Target, a Roadblock/LAMTOR2 domain-containing protein from the melanogaster group: MPRDSVQETFNRLTELPGVMGAILVDGSGTVLRSNVNESASQVYANRLVQLVTMSRDLVRDVEPSDDLAYVRLRTRKQELMVATESQHTIIVIQDVQSLDQTRRSTSASARNSTAYDRGSVS

Starting nanobody (VHH): QVQLQESGGGLVQAGGSLRLSCAVSGSSVSSLDFDWYRQAPGKQRELVASLYSTGSTDYADSVKGRFTITRDNAKNTVYLQMNSLKPEDTAVYYCHALKRSETYTGRGKQYWGQGTQVTVSS

Modelled complex:
């Protein structure tokens, strides 16, 4: 695939149903683009740019020829993915509640219907 | 309700210039981020230019140096100045805007114009 620009990547991310928000930050820490509330965007940008800086320092201190690829933070309700590319930082906020796999009654109902028709199932 | 209306398209000889306009109603241009996209027949829509709320801009490699995106807050309008036009620039050009969420937990919205045809003859 050809490389997407940072702007193309950002626009595509804001359209994904599982993405609750996306924030684009420049090298100086300024929010360039966001579909998240202005105040919230600033909080995320300020805190996460600091986290990325510390994380990059750790990676380089341990192995100077390596570099940070991304940071992923999982909370009880969300997953934050923070990546840097060409002097930009992209922050993606994703709702993971819809990924609950265990014992959902909807899944049990669908599985029972399929398995009941029998035989070996592929 | 934010609405975008493109104008300024037409037929032009290769090497010529056109300026596209995107008139914005329902919101101030200063509160939005903007892109110009284009779509040639039989091809996927591609990003051409971006204007961030900070005033910074970015461009696809194929138009860099030839196209300039600007805005006029007094006229509530975004422009795409297209110079040194080539037959490959023939496409329908679309104005696209992104508005940040006004609520802390909400998600911002995207808006599209109806497009304006640009045809570059050799």
């Amino acid at each position: 695939m050809p490389r997407d620009s940072v702007q193309e990547t950002f626009n595509r991310l804001t359209e994904l149903p599982g993405v609750m928000g996306a924030i684009l930050v420049d090298g100086s820490g300024t929010v360039l683009r966001s579909n998240v509330n202005e105040s919230a965007s600033q909080v995320y940008a300020n805190r996460l740019v600091q986290l990325v800086t510390m994380s990059r320092d750790l990676v380089r201190d341990v192995e100077p020829s390596d570099d940070l690829a991304y940071v992923r933070l999982r909370t009880r309700k969300q997953e934050l993915m923070v990546a840097t590319e060409s002097q930009h930082t992209i922050i993606v906020i994703q709702d993971v509640q819809s990924l609950d796999q265990t014992r959902r009654s909807t899944s049990a109902s669908a599985r029972n219907s399929t398995a009941y028709d029998r035989g070996s199932v592929s | 309700q934010v609405q975008l209306q493109e104008s300024g398209g037409g037929l032009v000889q290769a090497g010529g210039s056109l300026r596209l306009s995107c008139a914005v109603s329902g919101s101030s241009v200063s509160s939005l981020d903007f892109d110009w996209y284009r779509q040639a027949p039989g091809k996927q829509r591609e990003l051409v230019a971006s204007l961030y709320s900070t005033g910074s801009t970015d461009y696809a490699d194929s138009v860099k140096g030839r196209f300039t995106i600007t805005r006029d807050n007094a006229k509530n309008t975004v422009y795409l100045q297209m110079n040194s036009l080539k037959p490959e620039d023939t496409a329908v050009y679309y104005c696209h805007a992104l508005k940040r969420s006004e609520t802390y937990t909400g998600r911002g919205k995207q808006y599209w114009g109806q497009g304006t045809q640009v045809t570059v003859s050799s």

The site comprised the target's helical face from Q7 to E15, the stretch around V19 and M20, the L32–S34 strand, and the N35–N37 loop leading into another helix. The nanobody met it with all three CDRs and framework residues Y37 and L47. Numbering is sequential along each chain, not by an antibody scheme.

Nothing was measured experimentally; all structures and binding effects are computational predictions. Each step applied script-chosen edits to the reference, the best nanobody so far.

## Step 1: D33R/S50D/R107I

Binder D33 lay against target R33, S50 against target Q7, and R107 hydrogen-bonded to the target backbone at L16 and V19. The variant was predicted to bind far more weakly. It could not be placed reliably, though repulsion between the new arginine and target R33 may have contributed.

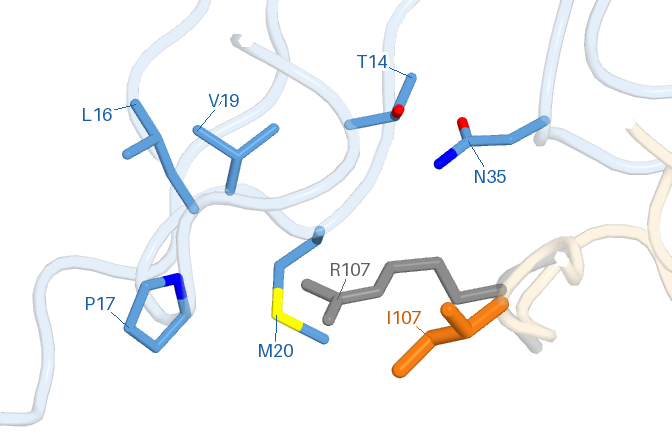
R107I overlaid on the reference pose near target L16 and V19, with the old side chain gray, the new one orange and target residues blue. The close-ups each come from a single predicted structure, whose polar contacts are dashed; a bond that most other predictions lack is treated as absent in the text.

## Step 2: R100L/E102L

In CDR3, R100 rested on target S34 and E102 grazed target N37. The double edit underperformed badly in silico and gave no dependable pose. Two leucines may have suited this largely polar stretch poorly.

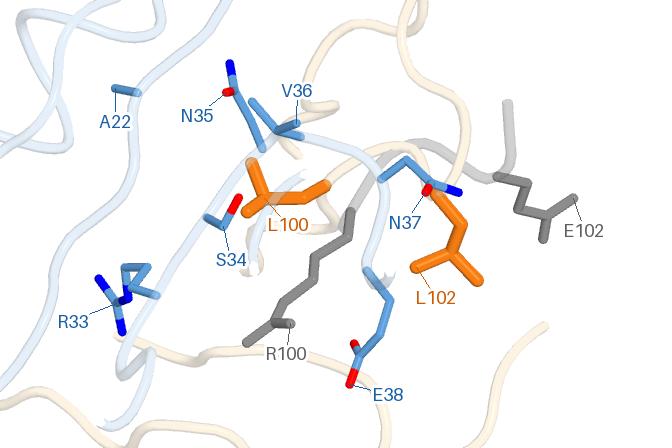
R100L/E102L overlaid on the reference pose beside target S34 and N37.

## Step 3: L98P/S101V/R107Y

Binder L98 contacted target F10 and R33, S101 skimmed target N35–E38, and R107 bonded to the target backbone. These edits were expected to reduce affinity sharply. No trustworthy complex emerged; proline, which restricts the backbone, might have distorted CDR3.

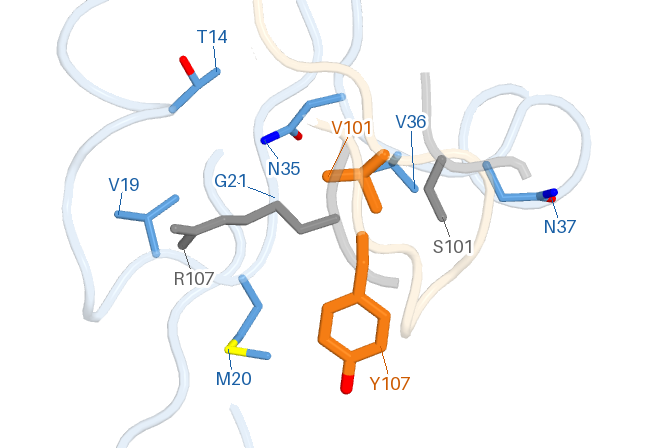
S101V/R107Y overlaid on the reference pose near target V19, M20 and N35.

## Step 4: D33A/D58N/T103S

D33 in CDR1 touched target R33, D58 in CDR2 hydrogen-bonded to target Q7, and T103 in CDR3 brushed target N37. The variant outperformed the reference in silico, and all three edits were carried forward. Binder A33 still met target R33, S103 remained peripheral, and N58 only grazed target S5 and Q7. These contacts did not explain the gain.

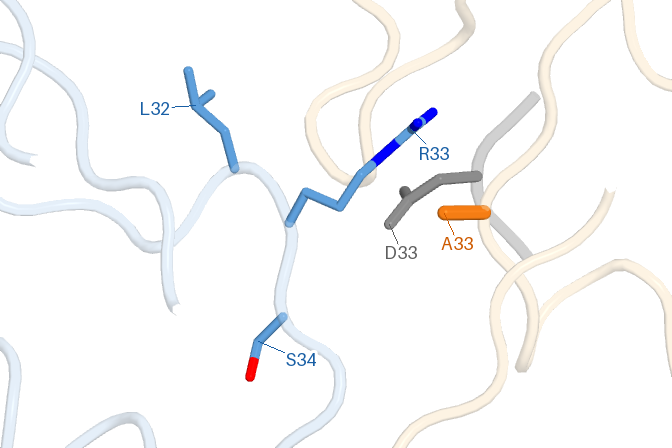
D33A beside target L32, R33 and S34.

## Step 5: Y52M/S53K/S101P

In the new reference, Y52 hydrogen-bonded to target Q7 and lay against target L24, L32 and R33. Binder S53 bonded to the backbone of target L32, and S101 paired backbone to backbone with target N35. Much weaker binding was predicted, with no reliable placement. Methionine lacks tyrosine's hydroxyl and proline lacks an amide hydrogen, so lost hydrogen bonds were a plausible cause.

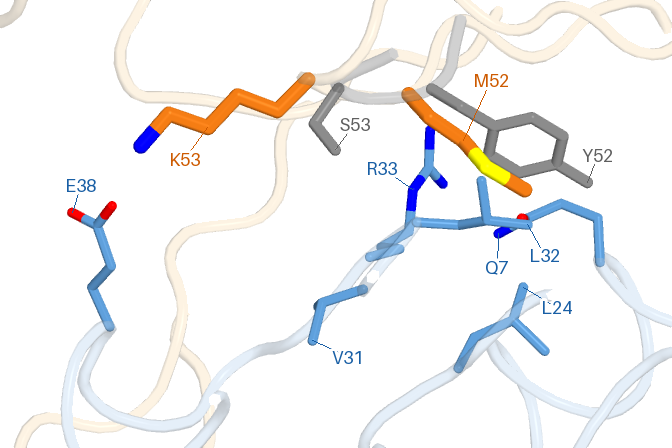
Y52M/S53K overlaid on the reference pose near target Q7, L32 and R33.

## Step 6: Y52E/R107K

Binder Y52 spanned target Q7, L24, L32 and R33, while R107 bonded to the target backbone at T14 and V19 and touched M20. The variant was predicted to bind more tightly and became the reference.

E52 kept the bond to target Q7 and added a salt bridge to target R33, while K107 preserved arginine's contacts. Binder Q110 gained a bond to the backbone of target N11, although the backbones of binder F34 and L51 lost theirs to target R33. The added charge pair probably helped, but neither edit was tested alone.

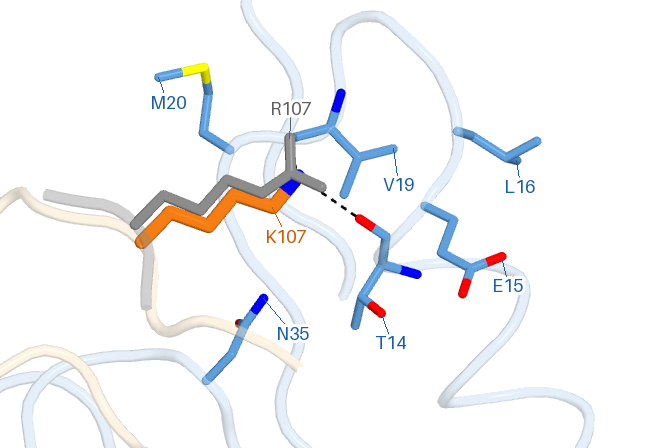
R107K beside target T14, V19 and M20.

## Step 7: E52Y/Q110H

Binder E52 engaged target Q7, L32 and R33, and Q110 bonded to target N11 and T14. In silico, the variant underperformed by a wide margin. Tyrosine recovered its earlier contacts without the salt bridge, H110 lost the bond to target N11, and binder K107 lost its bond to target T14. The penalty may have reflected weakening at both strand and helix.

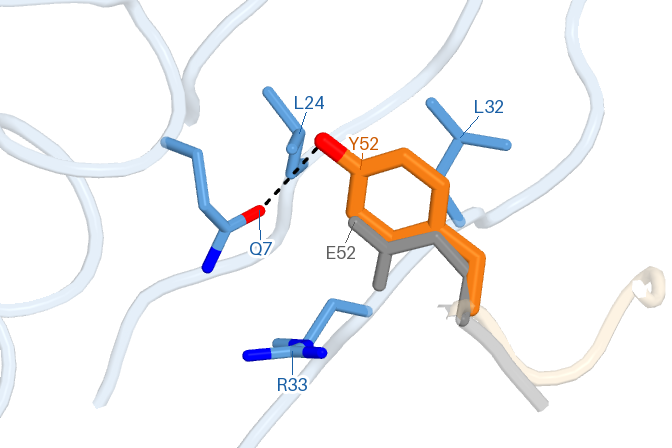
E52Y among target Q7, L24, L32 and R33.

## Step 8: A33D/E52F/Y104E

Binder A33 and E52 both contacted target R33, and Y104 covered target S39 and A40. The edits were expected to reduce affinity greatly. D33 kept its contact, but F52 lay on target Q7 and L32 without polar bonds, and E104 merely brushed target N37. New backbone-mediated bonds elsewhere apparently could not compensate.

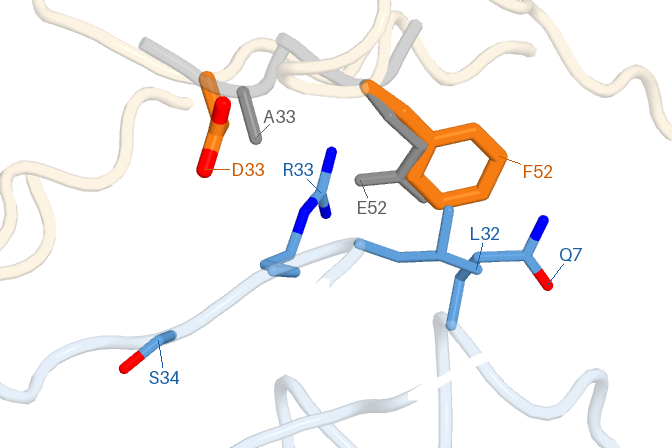
A33D/E52F near target Q7, L32 and R33.

## Step 9: F34I/R100I

Binder F34 scarcely reached target R33, whereas R100 lay along target S34 and E38. This pair was predicted to bind far more weakly. I34 made no lasting contact, I100 shifted to target N35 and V36, and binder E52 lost its bond to target Q7. Binder A33 and S50 also lost contacts, suggesting a disturbance beyond the edited positions.

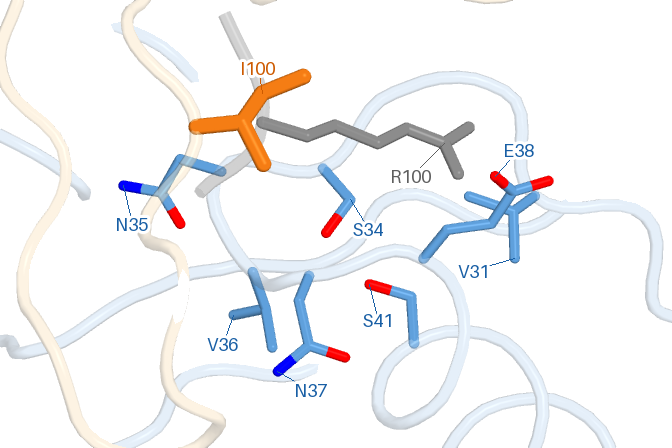
R100I beside target S34, N35, V36 and E38.

## Step 10: Y104F/G106A

Binder Y104 sat on target S39 and A40, and G106 lightly touched target M20 and N35. The variant underperformed in silico. F104 retained only target A40, A106 had no stable partner, and the backbone of binder E102 lost its bond to target N37. Either the missing hydroxyl or the added methyl could have unsettled the loop.

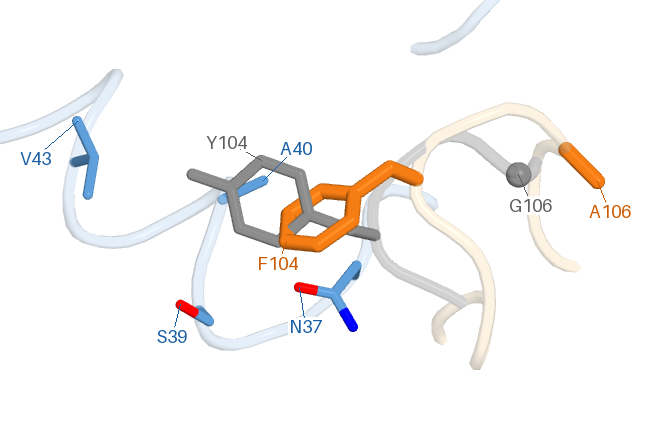
Y104F/G106A near target N37, S39 and A40.

## Step 11: D35A/E52I/S101D

Binder D35 and E52 each formed a salt bridge with target R33, and S101 shared a backbone bond with target N35. A large reduction in affinity was expected, and the pose was unresolved. Removing both acidic partners of target R33 was a likely contributor.

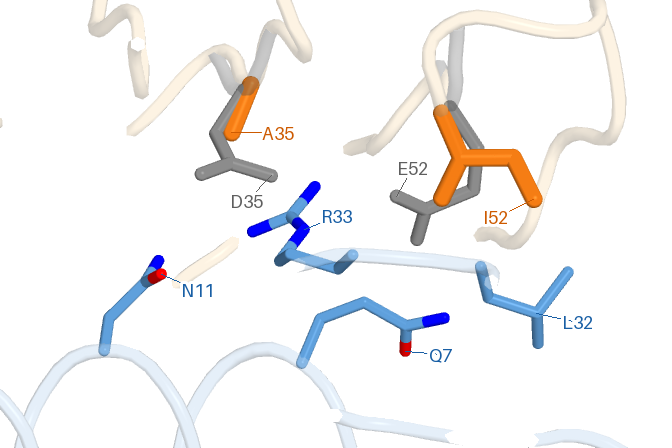
D35A/E52I overlaid on the reference pose near target Q7, N11 and R33.

## Step 12: Y104W/T105R/K107R

Binder Y104 contacted target S39 and A40, T105 had no consistent partner, and K107 engaged target T14, V19 and M20. Predicted affinity was essentially unchanged, and the reference was retained. W104 additionally reached target V43, R105 stayed unengaged, and R107 lacked the bond to target T14. Small gains and losses may have cancelled.

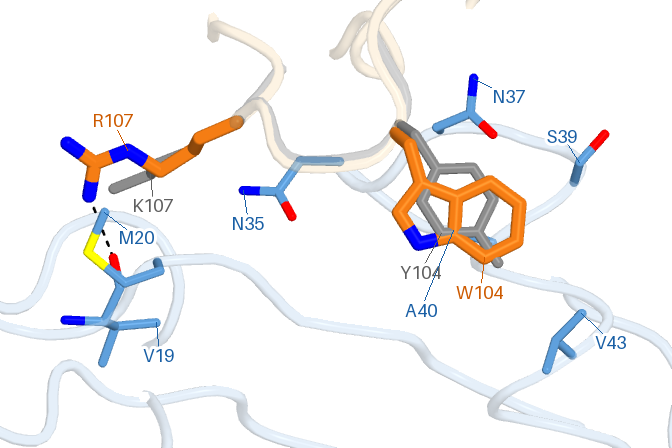
Y104W/K107R near target V19, M20, A40 and V43.

## Step 13: E52R/S103E

Binder E52 linked target Q7 and R33, while S103 grazed target N37. The variant strongly underperformed in silico. It adopted a different pose, with R52 bonding to target N37 and S39 and E103 making only marginal contact. Charge reversal beside target R33 plausibly disfavored the original arrangement.

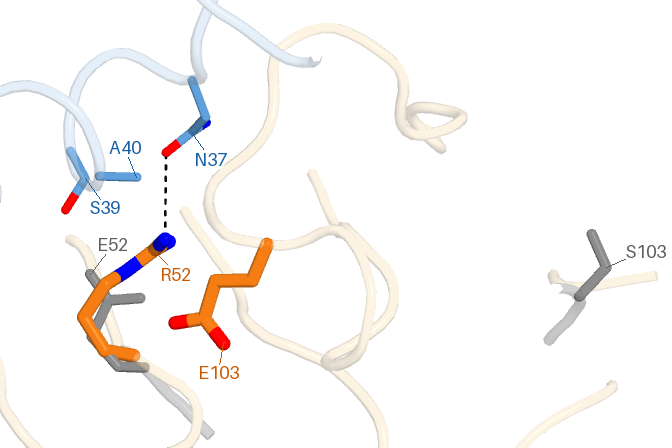
E52R/S103E near target N37, S39 and A40, with the reference overlaid on the variant's pose.

## Step 14: S101I/Y104W

The backbone of binder S101 paired with target N35, and Y104 rested on target S39 and A40. Binding was predicted to be much weaker. I101 paired with target N37 instead, W104 moved to target V36, Y44 and I93, and binder K107 lost both bonds to the target backbone. Since tryptophan was tolerated in step 12, isoleucine was the likelier cause.

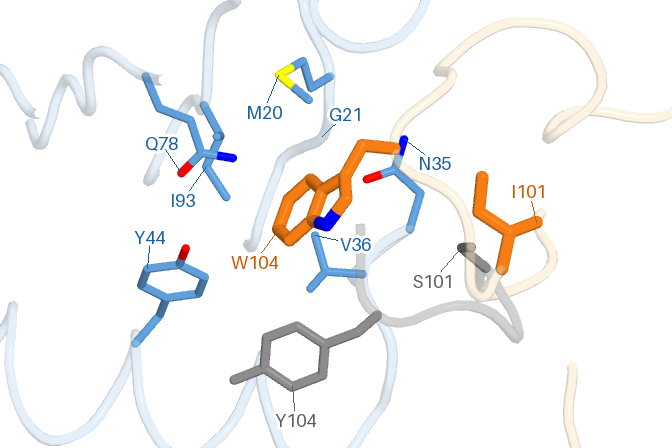
S101I/Y104W near target V36, Y44 and I93, with the reference overlaid on the variant's pose.

## Step 15: D35T/K107T

Binder D35 bonded to target N11 and R33, and K107 reached the target backbone at T14 and V19. The threonines were expected to reduce affinity. T35 hydrogen-bonded to both partners but lost the salt bridge, and the shorter T107 bonded to the backbone of target M20 instead. Binder E52 and Q110 each lost a bond, so the neutral replacements seemed only partial substitutes.

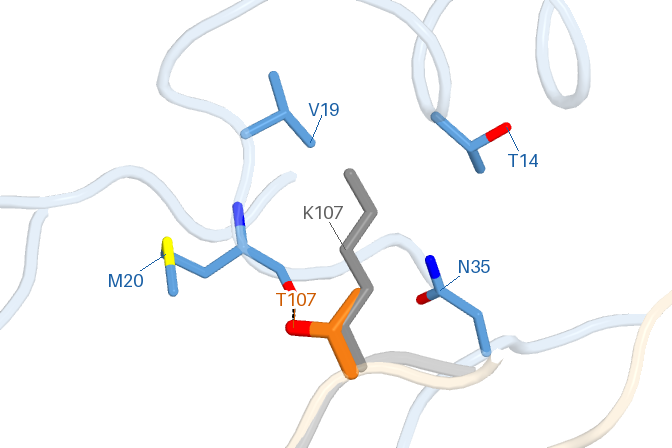
K107T beside target T14, V19 and M20.

## Step 16: E52A/S56G

Binder E52 contacted target Q7, L32 and R33, and S56 skimmed target L32. The variant was predicted to bind far more weakly. A52 hardly reached target L32, G56 made no persistent contact, and binder A33 parted from target R33. Losing glutamate's reach and charge probably mattered most.

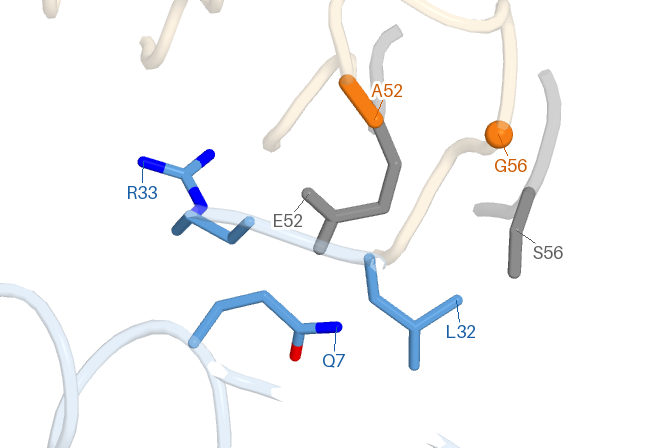
E52A/S56G near target Q7, L32 and R33.

## Step 17: A33S/G108R

Binder A33 touched target R33, and G108 paired backbone to backbone with target N35. The edits underperformed severely in silico, leaving no credible pose. Such close backbone pairing may have left no room for arginine.

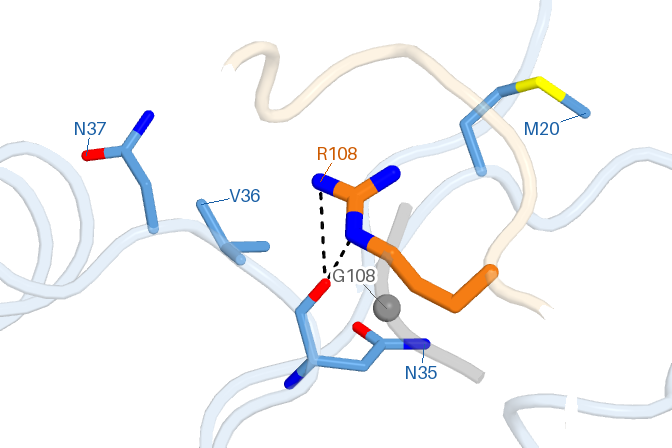
G108R overlaid on the reference pose near target M20 and N35.

## Final design and target preferences

The best design came from step 6, carried D33A/Y52E/D58N/T103S/R107K, and was predicted to bind far more tightly than the start, with a confidently modelled interface.

Final sequence: QVQLQESGGGLVQAGGSLRLSCAVSGSSVSSLAFDWYRQAPGKQRELVASLESTGSTNYADSVKGRFTITRDNAKNTVYLQMNSLKPEDTAVYYCHALKRSESYTGKGKQYWGQGTQVTVSS

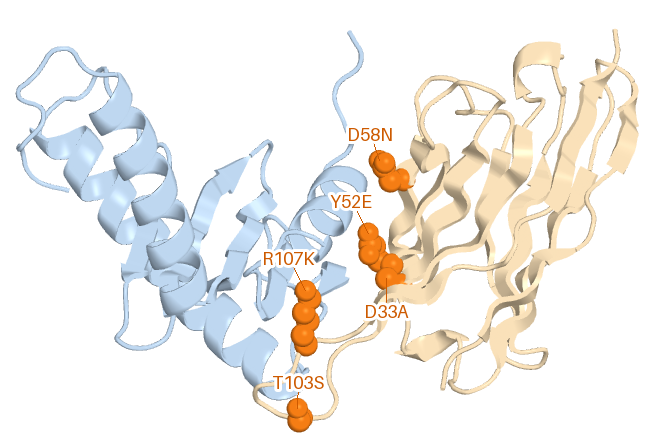
The final complex, with the target pale blue, the binder pale orange and side chains differing from the start as orange spheres.

Because edits always came in groups, preferences at single positions remained inferences. The predictions favored acidic binder residues at 35 and 52, both pairing with target R33 while bonding to target N11 and Q7, respectively. Alanine sufficed at binder position 33, and binder Y37, L47, S50, L98 and Q110 supplied further contacts along the target's first helix.

In CDR3, they favored a long, basic side chain at 107 to reach the target backbone near V19, and small residues, S101 and G108, for backbone pairing with target N35. They also favored keeping binder R100 along target S34 and E38, and tyrosine or possibly tryptophan at 104 over target S39 and A40. They disfavored variants that removed or reversed either acidic charge, put an aliphatic residue at 100, or introduced larger side chains at 101 or 108.